Substitutions in a minibinder against a Chloroflexota ferredoxin-type protein

The target was a 4Fe-4S ferredoxin-type domain-containing protein from Chloroflexota.

Target sequence: MSANGKNLTAPWHGVPREEIDWHPTVVAERCMGCGLCVTSCGRNVFAFNYETKKAVVANPLHCMVGCSTCGTICDRDAIEFPSPGYVRHLIQEKKILRDVKKTIRENPEIYAFRVKK

Starting binder: SSISREKLIELFRKGIRLAKKMAKENPEKRGDYQHVYNNFKIGLRLAEAGRMRKAKKIKRDILNAMLEVKQGEPMSPEEQEIVRELYES

The two are predicted to dock like this:
Amino acid sequence: MSANGKNLTAPWHGVPREEIDWHPTVVAERCMGCGLCVTSCGRNVFAFNYETKKAVVANPLHCMVGCSTCGTICDRDAIEFPSPGYVRHLIQEKKILRDVKKTIRENPEIYAFRVKK
Amino acid sequence: SSISREKLIELFRKGIRLAKKMAKENPEKRGDYQHVYNNFKIGLRLAEAGRMRKAKKIKRDILNAMLEVKQGEPMSPEEQEIVRELYES
Repeated sequence: MSANGKNLTAPWHGVPREEIDWHPTVVAERCMGCGLCVTSCGRNVFAFNYETKKAVVANPLHCMVGCSTCGTICDRDAIEFPSPGYVRHLIQEKKILRDVKKTIRENPEIYAFRVKK
Repeated sequence: SSISREKLIELFRKGIRLAKKMAKENPEKRGDYQHVYNNFKIGLRLAEAGRMRKAKKIKRDILNAMLEVKQGEPMSPEEQEIVRELYES
């Protein structure tokens, strides 16, 4: 199924997705081949290698920046992510907050926290 | 967070219904809403099994996913309610 998801590799806060190294890594030695991560990921990040009976990361750039659900559900701890501070460091390194502050300032009709009728 | 298991289950069930609706209403973002849906289902199963620490971790991923799917687009009142509940719980 096409995700109709040309957004799967869309820029993240203006940063090209290919410049962001956020995705799972499968430690094959710990993977028991249950397939849960493969069937649960809605971004098609994983595929299943039927010869080794292991999950593999097929589309790392599809991974939603900051998402780690697959790591949380893996009872074998076979799925690893960058360090806990990676996204924060990325925000600082790419100077994202300056652009975000401008975006908030310029678009109150979108971002104002109000209940609309 | 001190959200009860029962309230978290209710929140996740509401989220499942919302994600299904949004996928139908937004075919161009169906994959994104499917990801949100899958995460709500995972959270629900964890909460039903009493695995509350993991269910709460999934709750944070769901919140991130919903915000990323919108990417600054206006949220419907129903979406705002779910995001508010995720944030506050």

All structures and binding effects described here were computed, and experiments might show something different.

1. The first candidate changed binder Lys29 to Asp, in a loop, and Gly31 to Tyr, in helix 2. Predicted affinity increased. Gly31 had only grazed target Gly42, whereas the tyrosine lay against target Leu8; Asp29 just reached target Lys6. Covering a leucine with an aromatic ring plausibly outweighed the packing lost elsewhere, at target Arg43 and Thr69, though the two substitutions were not separated. This became the incumbent, the best design so far and the base for further changes.

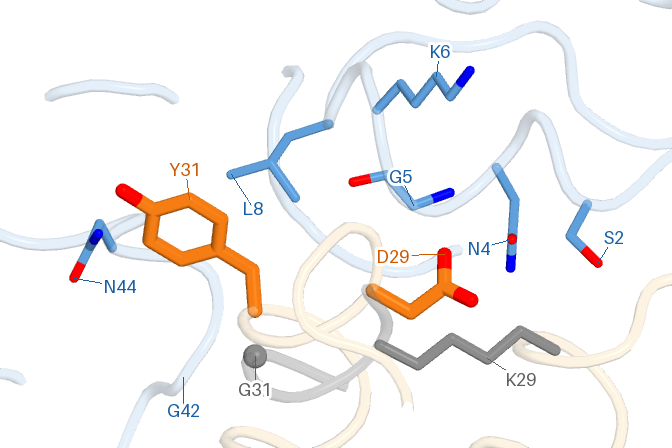
Gly31 to Tyr and Lys29 to Asp near target Lys6, Leu8 and Gly42, with old side chains gray, new ones orange and target residues blue. Dashes in these pictures mark polar contacts in a single prediction; the text goes by what most predictions agree on, which may be fewer bonds.

2. Three substitutions went into helix 2: Asn39 to His, Arg45 to Met and Leu46 to Phe. The calculation disfavored the set. Asn39 had hydrogen-bonded to target Thr69, while the other two positions had no stable partner. The candidate could not be placed reliably on the target, so there were no new contacts to explain the loss.

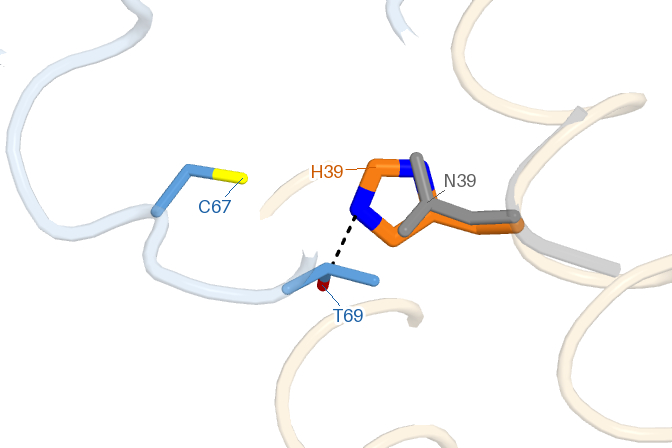
Asn39 to His beside target Cys67 and Thr69.

3. Asn39 to His and Leu46 to Phe were then combined with Arg60 to Asp, in helix 3, and the modelled interface improved. His39 kept the hydrogen bond and packing with target Thr69, and Phe46 reached target Ile73, a good hydrophobic match that binder Ile58 now shared. Position 60 made no lasting contact either way, so the contacts did not reveal whether keeping Arg45 or adding Asp60 distinguished this from candidate 2. All three substitutions were carried forward.

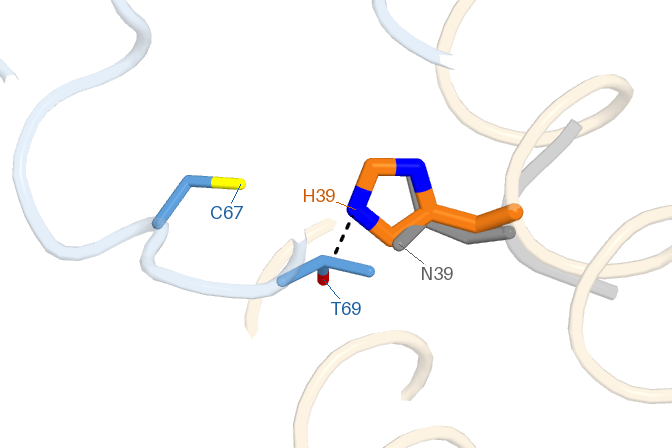
Asn39 to His, with target Cys67 and Thr69.

4. Tyr31 to Glu, with Asp60 to Arg and Asp61 to Asn in helix 3, left predicted affinity about the same. Glu31 still rested on target Leu8, presumably through its methylenes. Asn61 kept the hydrogen bond to target Thr69 but gave up the packing there and the bond to Thr72. In this combination a neutral polar group seemed adequate at position 61. Candidate 3 remained the incumbent.

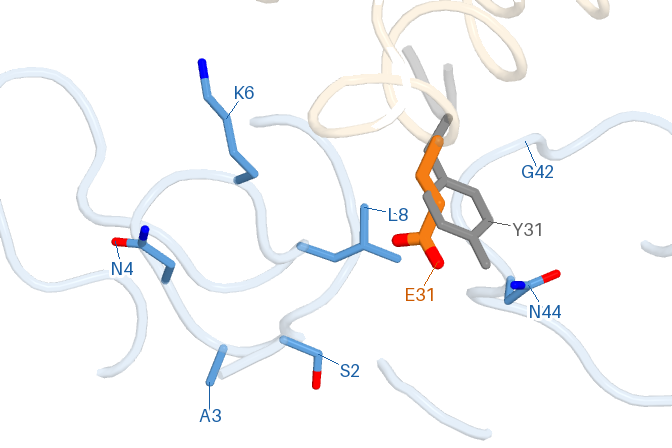
Tyr31 to Glu among target Asn4, Lys6, Leu8 and Gly42.

5. Changing His39 to Asp, Phe46 to Leu and, in helix 3, Ala65 to His gave a far poorer predicted binder, with no dependable binding mode. The substitutions removed the rings that had met target Thr69 and Ile73 and put a bulky polar group near target Met64. Any of these could have contributed.

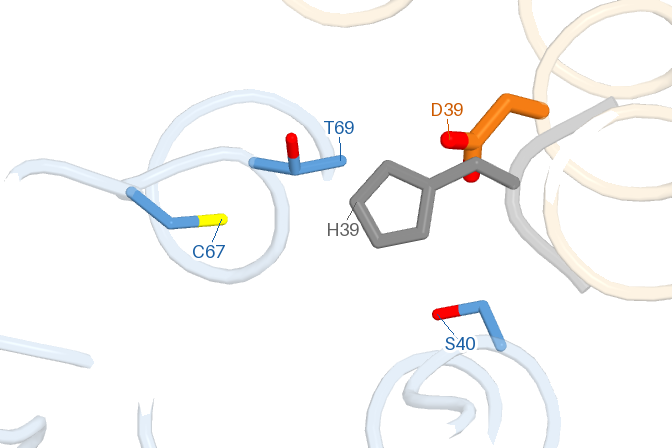
His39 to Asp near target Ser40, Cys67 and Thr69.

6. With Asp61 to Leu and the loop substitution Pro74 to Trp, the modelled interface deteriorated sharply. Asp61 had hydrogen-bonded to target Thr69 and Thr72, and Pro74 had leaned on target Ile110. Leucine cannot pair with threonine hydroxyls, a reasonable explanation, but the new complex was too uncertain to inspect and the large tryptophan may also have mattered.

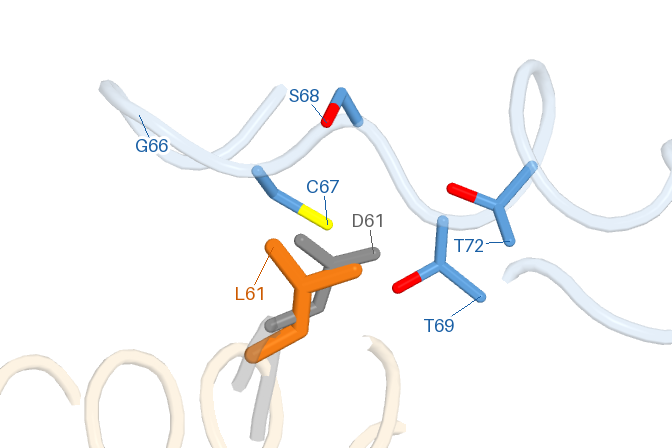
Asp61 to Leu beside target Ser68, Thr69 and Thr72.

7. Arg30 to His in helix 2, paired with Ile58 to Tyr in helix 3, was strongly disfavored by the calculation. Arg30 had merely brushed target Asn4, while Ile58 had sat against target Ile73. No convincing complex emerged, so it is only an inference that tyrosine was too large for that space.

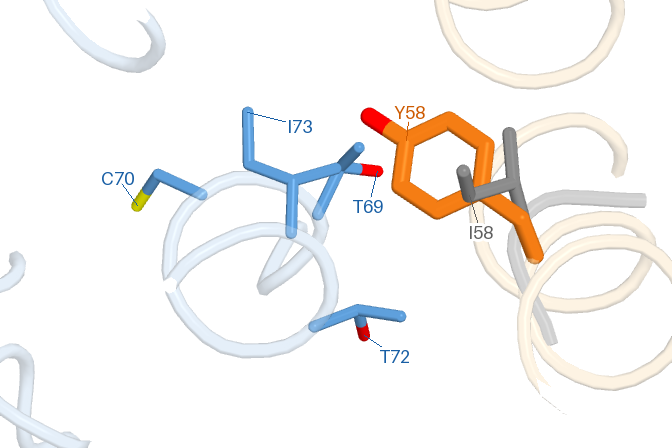
Ile58 to Tyr, laid onto the earlier design's pose, with target Thr69, Thr72 and Ile73.

8. This candidate joined Ile58 to Val with two loop substitutions, Glu28 to Trp and Gly72 to Arg. Predicted affinity decreased. The shorter valine lost target Ile73, position 72 lost its backbone hydrogen bond to target Tyr111, and Trp28 only skimmed target Asn4 and Lys6, as glutamate had. The binder's salt bridge from Arg51 to target Asp75 and hydrogen bond from Glu68 to target Trp12 also went. New contacts along target Cys67 to Thr69 apparently did not compensate.

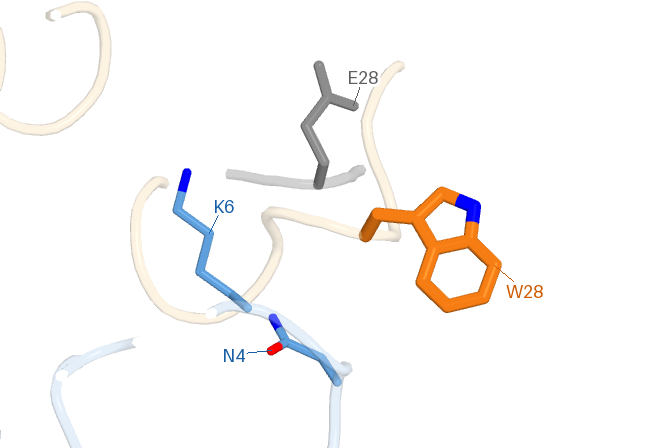
Glu28 to Trp next to target Asn4 and Lys6.

9. Glu28 to Gln came with Asp32 to Glu in helix 2, and the pair was expected to reduce affinity greatly. Glu28 had been marginal to the interface, but Asp32 had formed a salt bridge with target Arg43. Glutamate keeps the charge while adding a methylene, which may have spoiled the geometry; the binder's placement was too doubtful to confirm this.

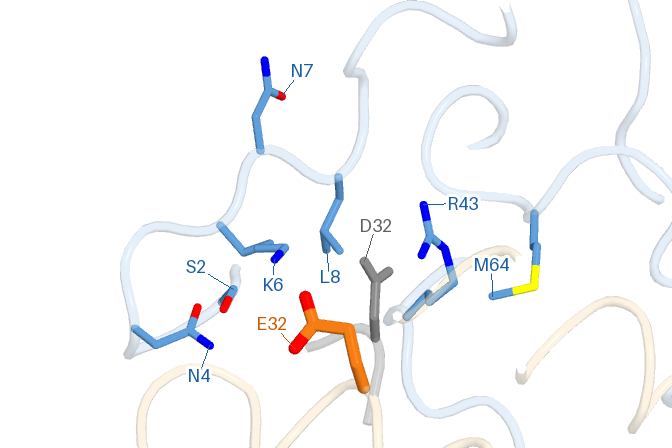
Asp32 to Glu with target Leu8, Arg43 and Met64.

10. After His35 to Leu and Asn38 to Thr, both in helix 2, predicted affinity fell steeply. His35 had hydrogen-bonded to the backbone of target Gly42 while nestling against that residue, Arg43 and Met64. Asn38 had bonded to the backbone of target Ser40. No trustworthy arrangement replaced these contacts, perhaps because leucine has no polar group and threonine has less reach than asparagine.

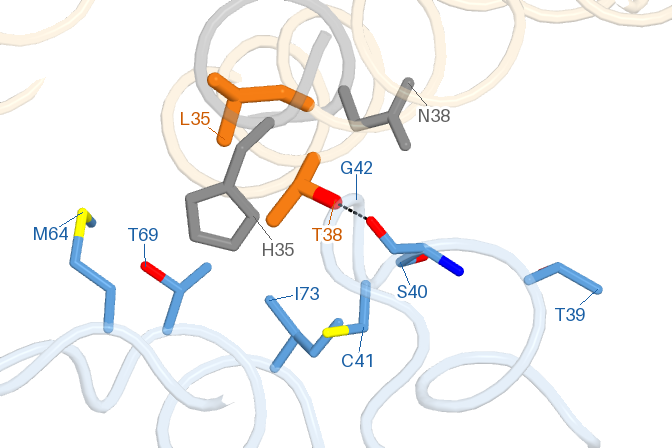
His35 to Leu and Asn38 to Thr near target Ser40, Gly42 and Met64.

11. Substituting Glu28 to Arg and, in helix 4, Arg84 to Met made no appreciable difference to the prediction. Arg28 lay along target Lys6 and made main-chain hydrogen bonds with target Asn4 and Lys6. Meanwhile binder His35 lost its packing with target Arg43, and position 84 lost a faint contact with target Lys116. The gains were either small or offset, and the incumbent stayed.

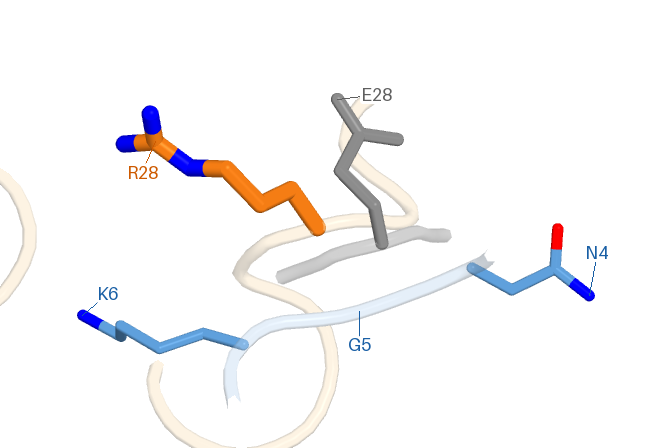
Glu28 to Arg alongside target Asn4, Gly5 and Lys6.

12. Asp29 to Asn was tried with Lys57 to Phe and Asp61 to Gly, the latter two in helix 3. The result was a much poorer predicted binder that found no settled position. Asp29 had lacked a steady partner, but Lys57 had rested on target Thr72 and Asp61 had bonded to both target Thr69 and Thr72. Glycine would remove those bonds and could loosen the helix, although its effect was not isolated.

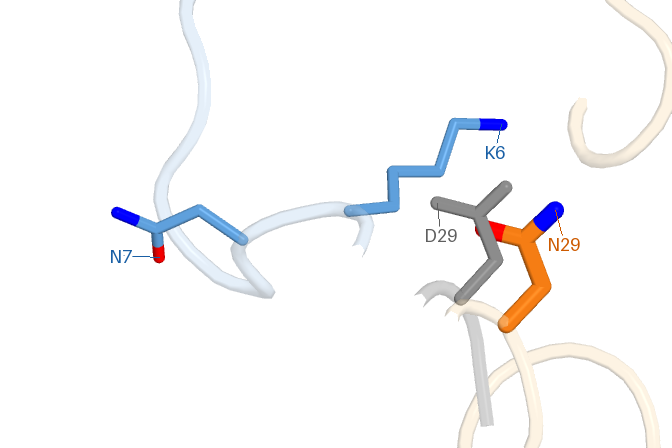
Asp29 to Asn near target Lys6 and Asn7.

13. The next set was Tyr31 to Asn, Asp32 to Pro and Glu68 to Pro, which the calculation heavily disfavored. The old side chains had engaged target Leu8, Arg43 and, in Glu68's case, Trp12 and Met64. The model offered no reliable new contacts. Proline lacks the backbone NH used in helical hydrogen bonding, so helices 2 and 3 may themselves have suffered.

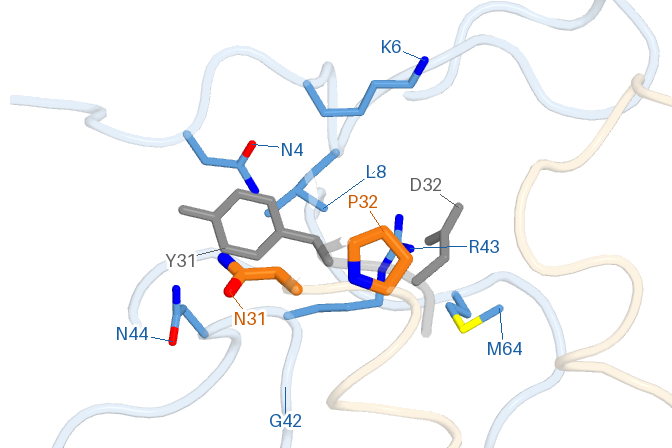
Tyr31 to Asn and Asp32 to Pro with target Leu8, Gly42 and Arg43.

14. Tyr31 to Glu together with Asp32 to Glu markedly decreased predicted affinity. The incumbent had used these positions to hold target Leu8 and Arg43; the candidate could not be positioned with confidence. Because Glu31 had been tolerated in candidate 4, and Glu32 had also featured in candidate 9, suspicion fell on the longer acid at position 32.

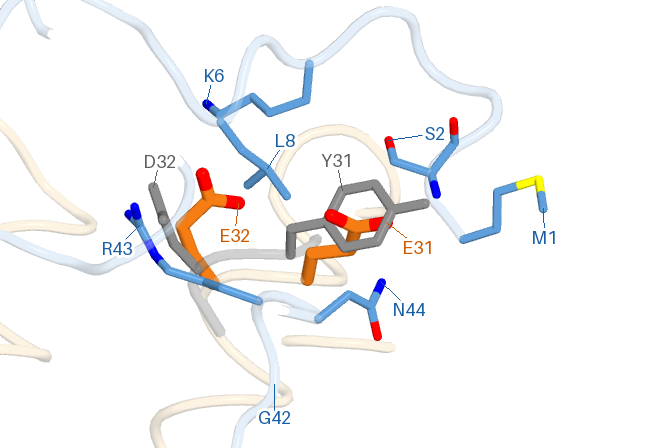
Tyr31 to Glu and Asp32 to Glu near target Lys6, Leu8 and Arg43.

15. When Glu28 to Tyr, Tyr31 to Ala and Glu68 to Asp were combined, the modelled interface deteriorated. Ala31 barely reached target Leu8, and the shorter Asp68 stayed against target Met64 but lost the hydrogen bond to Trp12. The binder shifted and picked up other contacts, including Tyr28 on target Lys6, which seemingly fell short of replacing those lost.

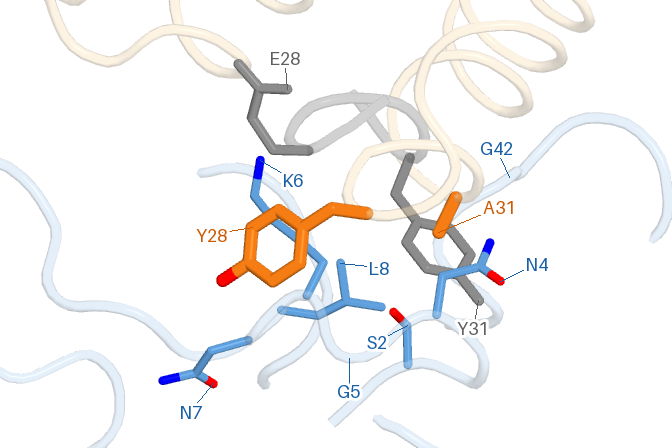
Tyr31 to Ala and Glu28 to Tyr among target Asn4, Lys6 and Leu8.

16. Glu28 to Tyr, this time with Asn38 to Leu, was expected to reduce affinity severely, and no credible complex was obtained. Tyr28 had been compatible with a defined complex in candidate 15. The likelier cause was therefore Leu38, whose side chain cannot make asparagine's hydrogen bond to the backbone of target Ser40.

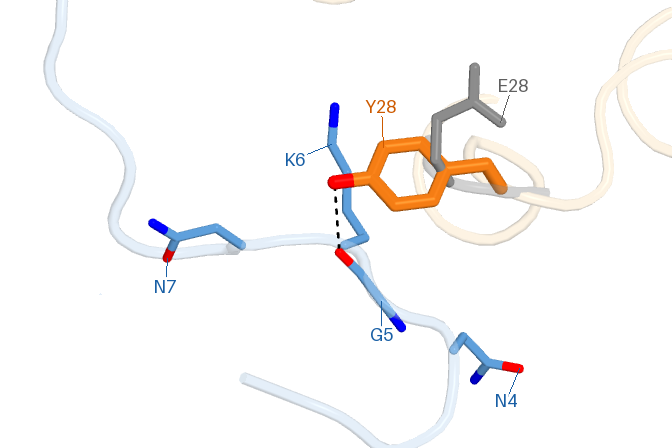
Glu28 to Tyr beside target Asn4, Gly5, Lys6 and Asn7.

17. Ala23 to Ile in helix 1 was paired with Ala65 to Val in helix 3. Predicted affinity increased greatly. Alanine at 65 had hardly reached target Met64, whereas valine packed against it, a small hydrophobic extension well suited to methionine. Position 23 had no steady target contact before or after, but an effect on the binder's own fold could not be excluded. Both substitutions passed into the new incumbent.

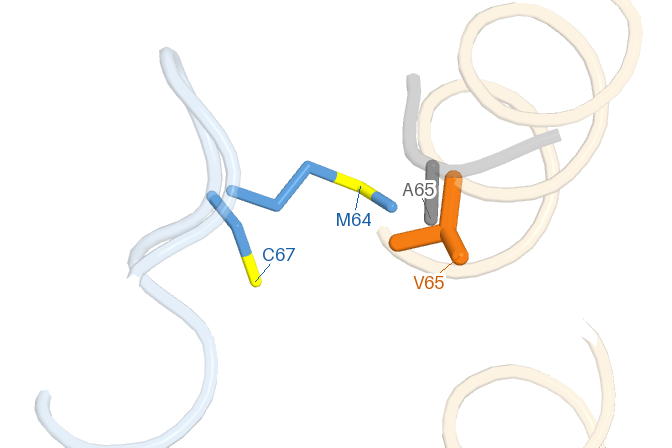
Ala65 to Val with target Met64 and Cys67.

18. On that background, His35 to Met and Val65 to Asp produced a far poorer predicted binder. Met35 still met target Gly42 and Met64 but lost the backbone hydrogen bond and the packing with Cys41 and Arg43. Asp65 stayed on target Met64 and bonded to Thr69, while binder His39 and Asp61 lost their own bonds to that threonine and Phe46 left target Ile73. Despite some gains nearby, a charge beside the methionine may have been costly, as may the loss of the histidine.

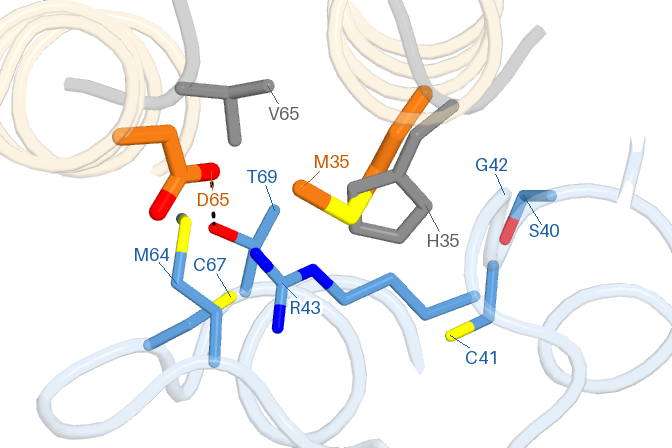
His35 to Met and Val65 to Asp near target Gly42, Arg43, Met64 and Thr69.

The best design overall was candidate 17, a far better predicted binder than the start, with a confidently modelled interface. It carried Ala23 to Ile, Lys29 to Asp, Gly31 to Tyr, Asn39 to His, Leu46 to Phe, Arg60 to Asp and Ala65 to Val.

Final binder: SSISREKLIELFRKGIRLAKKMIKENPEDRYDYQHVYNHFKIGLRFAEAGRMRKAKKIKDDILNVMLEVKQGEPMSPEEQEIVRELYES

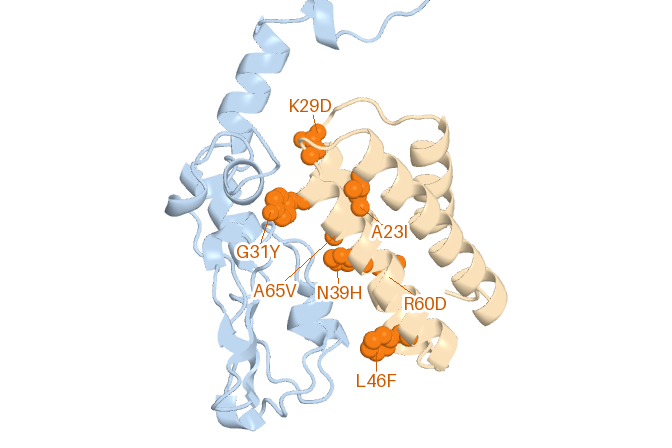
The whole final complex, target pale blue and binder pale orange, with side chains that differ from the start as orange spheres.

Against this target, the predictions favored closely fitted polar groups on binder helices 2 and 3. His35 and Asn38 bonded to the target backbone at Gly42 and Ser40, the short Asp32 paired with target Arg43, and the longer Glu68 reached target Trp12. Target Thr69 took hydrogen-bonding partners at binder positions 39 and 61, where asparagine also served, and target Asp75 was met by binder Arg51 and Lys54.

Around these, the predictions favored hydrophobic cover: Tyr31 on target Leu8, Ile42 and Phe46 on target Leu36 and Ile73, Ile58 on target Ile73, and Val65 on target Met64. Extra contacts from binder position 28 brought no evident benefit. Because substitutions always came in groups, the warnings are inferences, but the calculations argued against lengthening Asp32, shortening Glu68, resizing Ile58, losing the hydrogen bonds at 35, 38 or 61, placing a polar side chain at 65, or putting proline in the binding helices.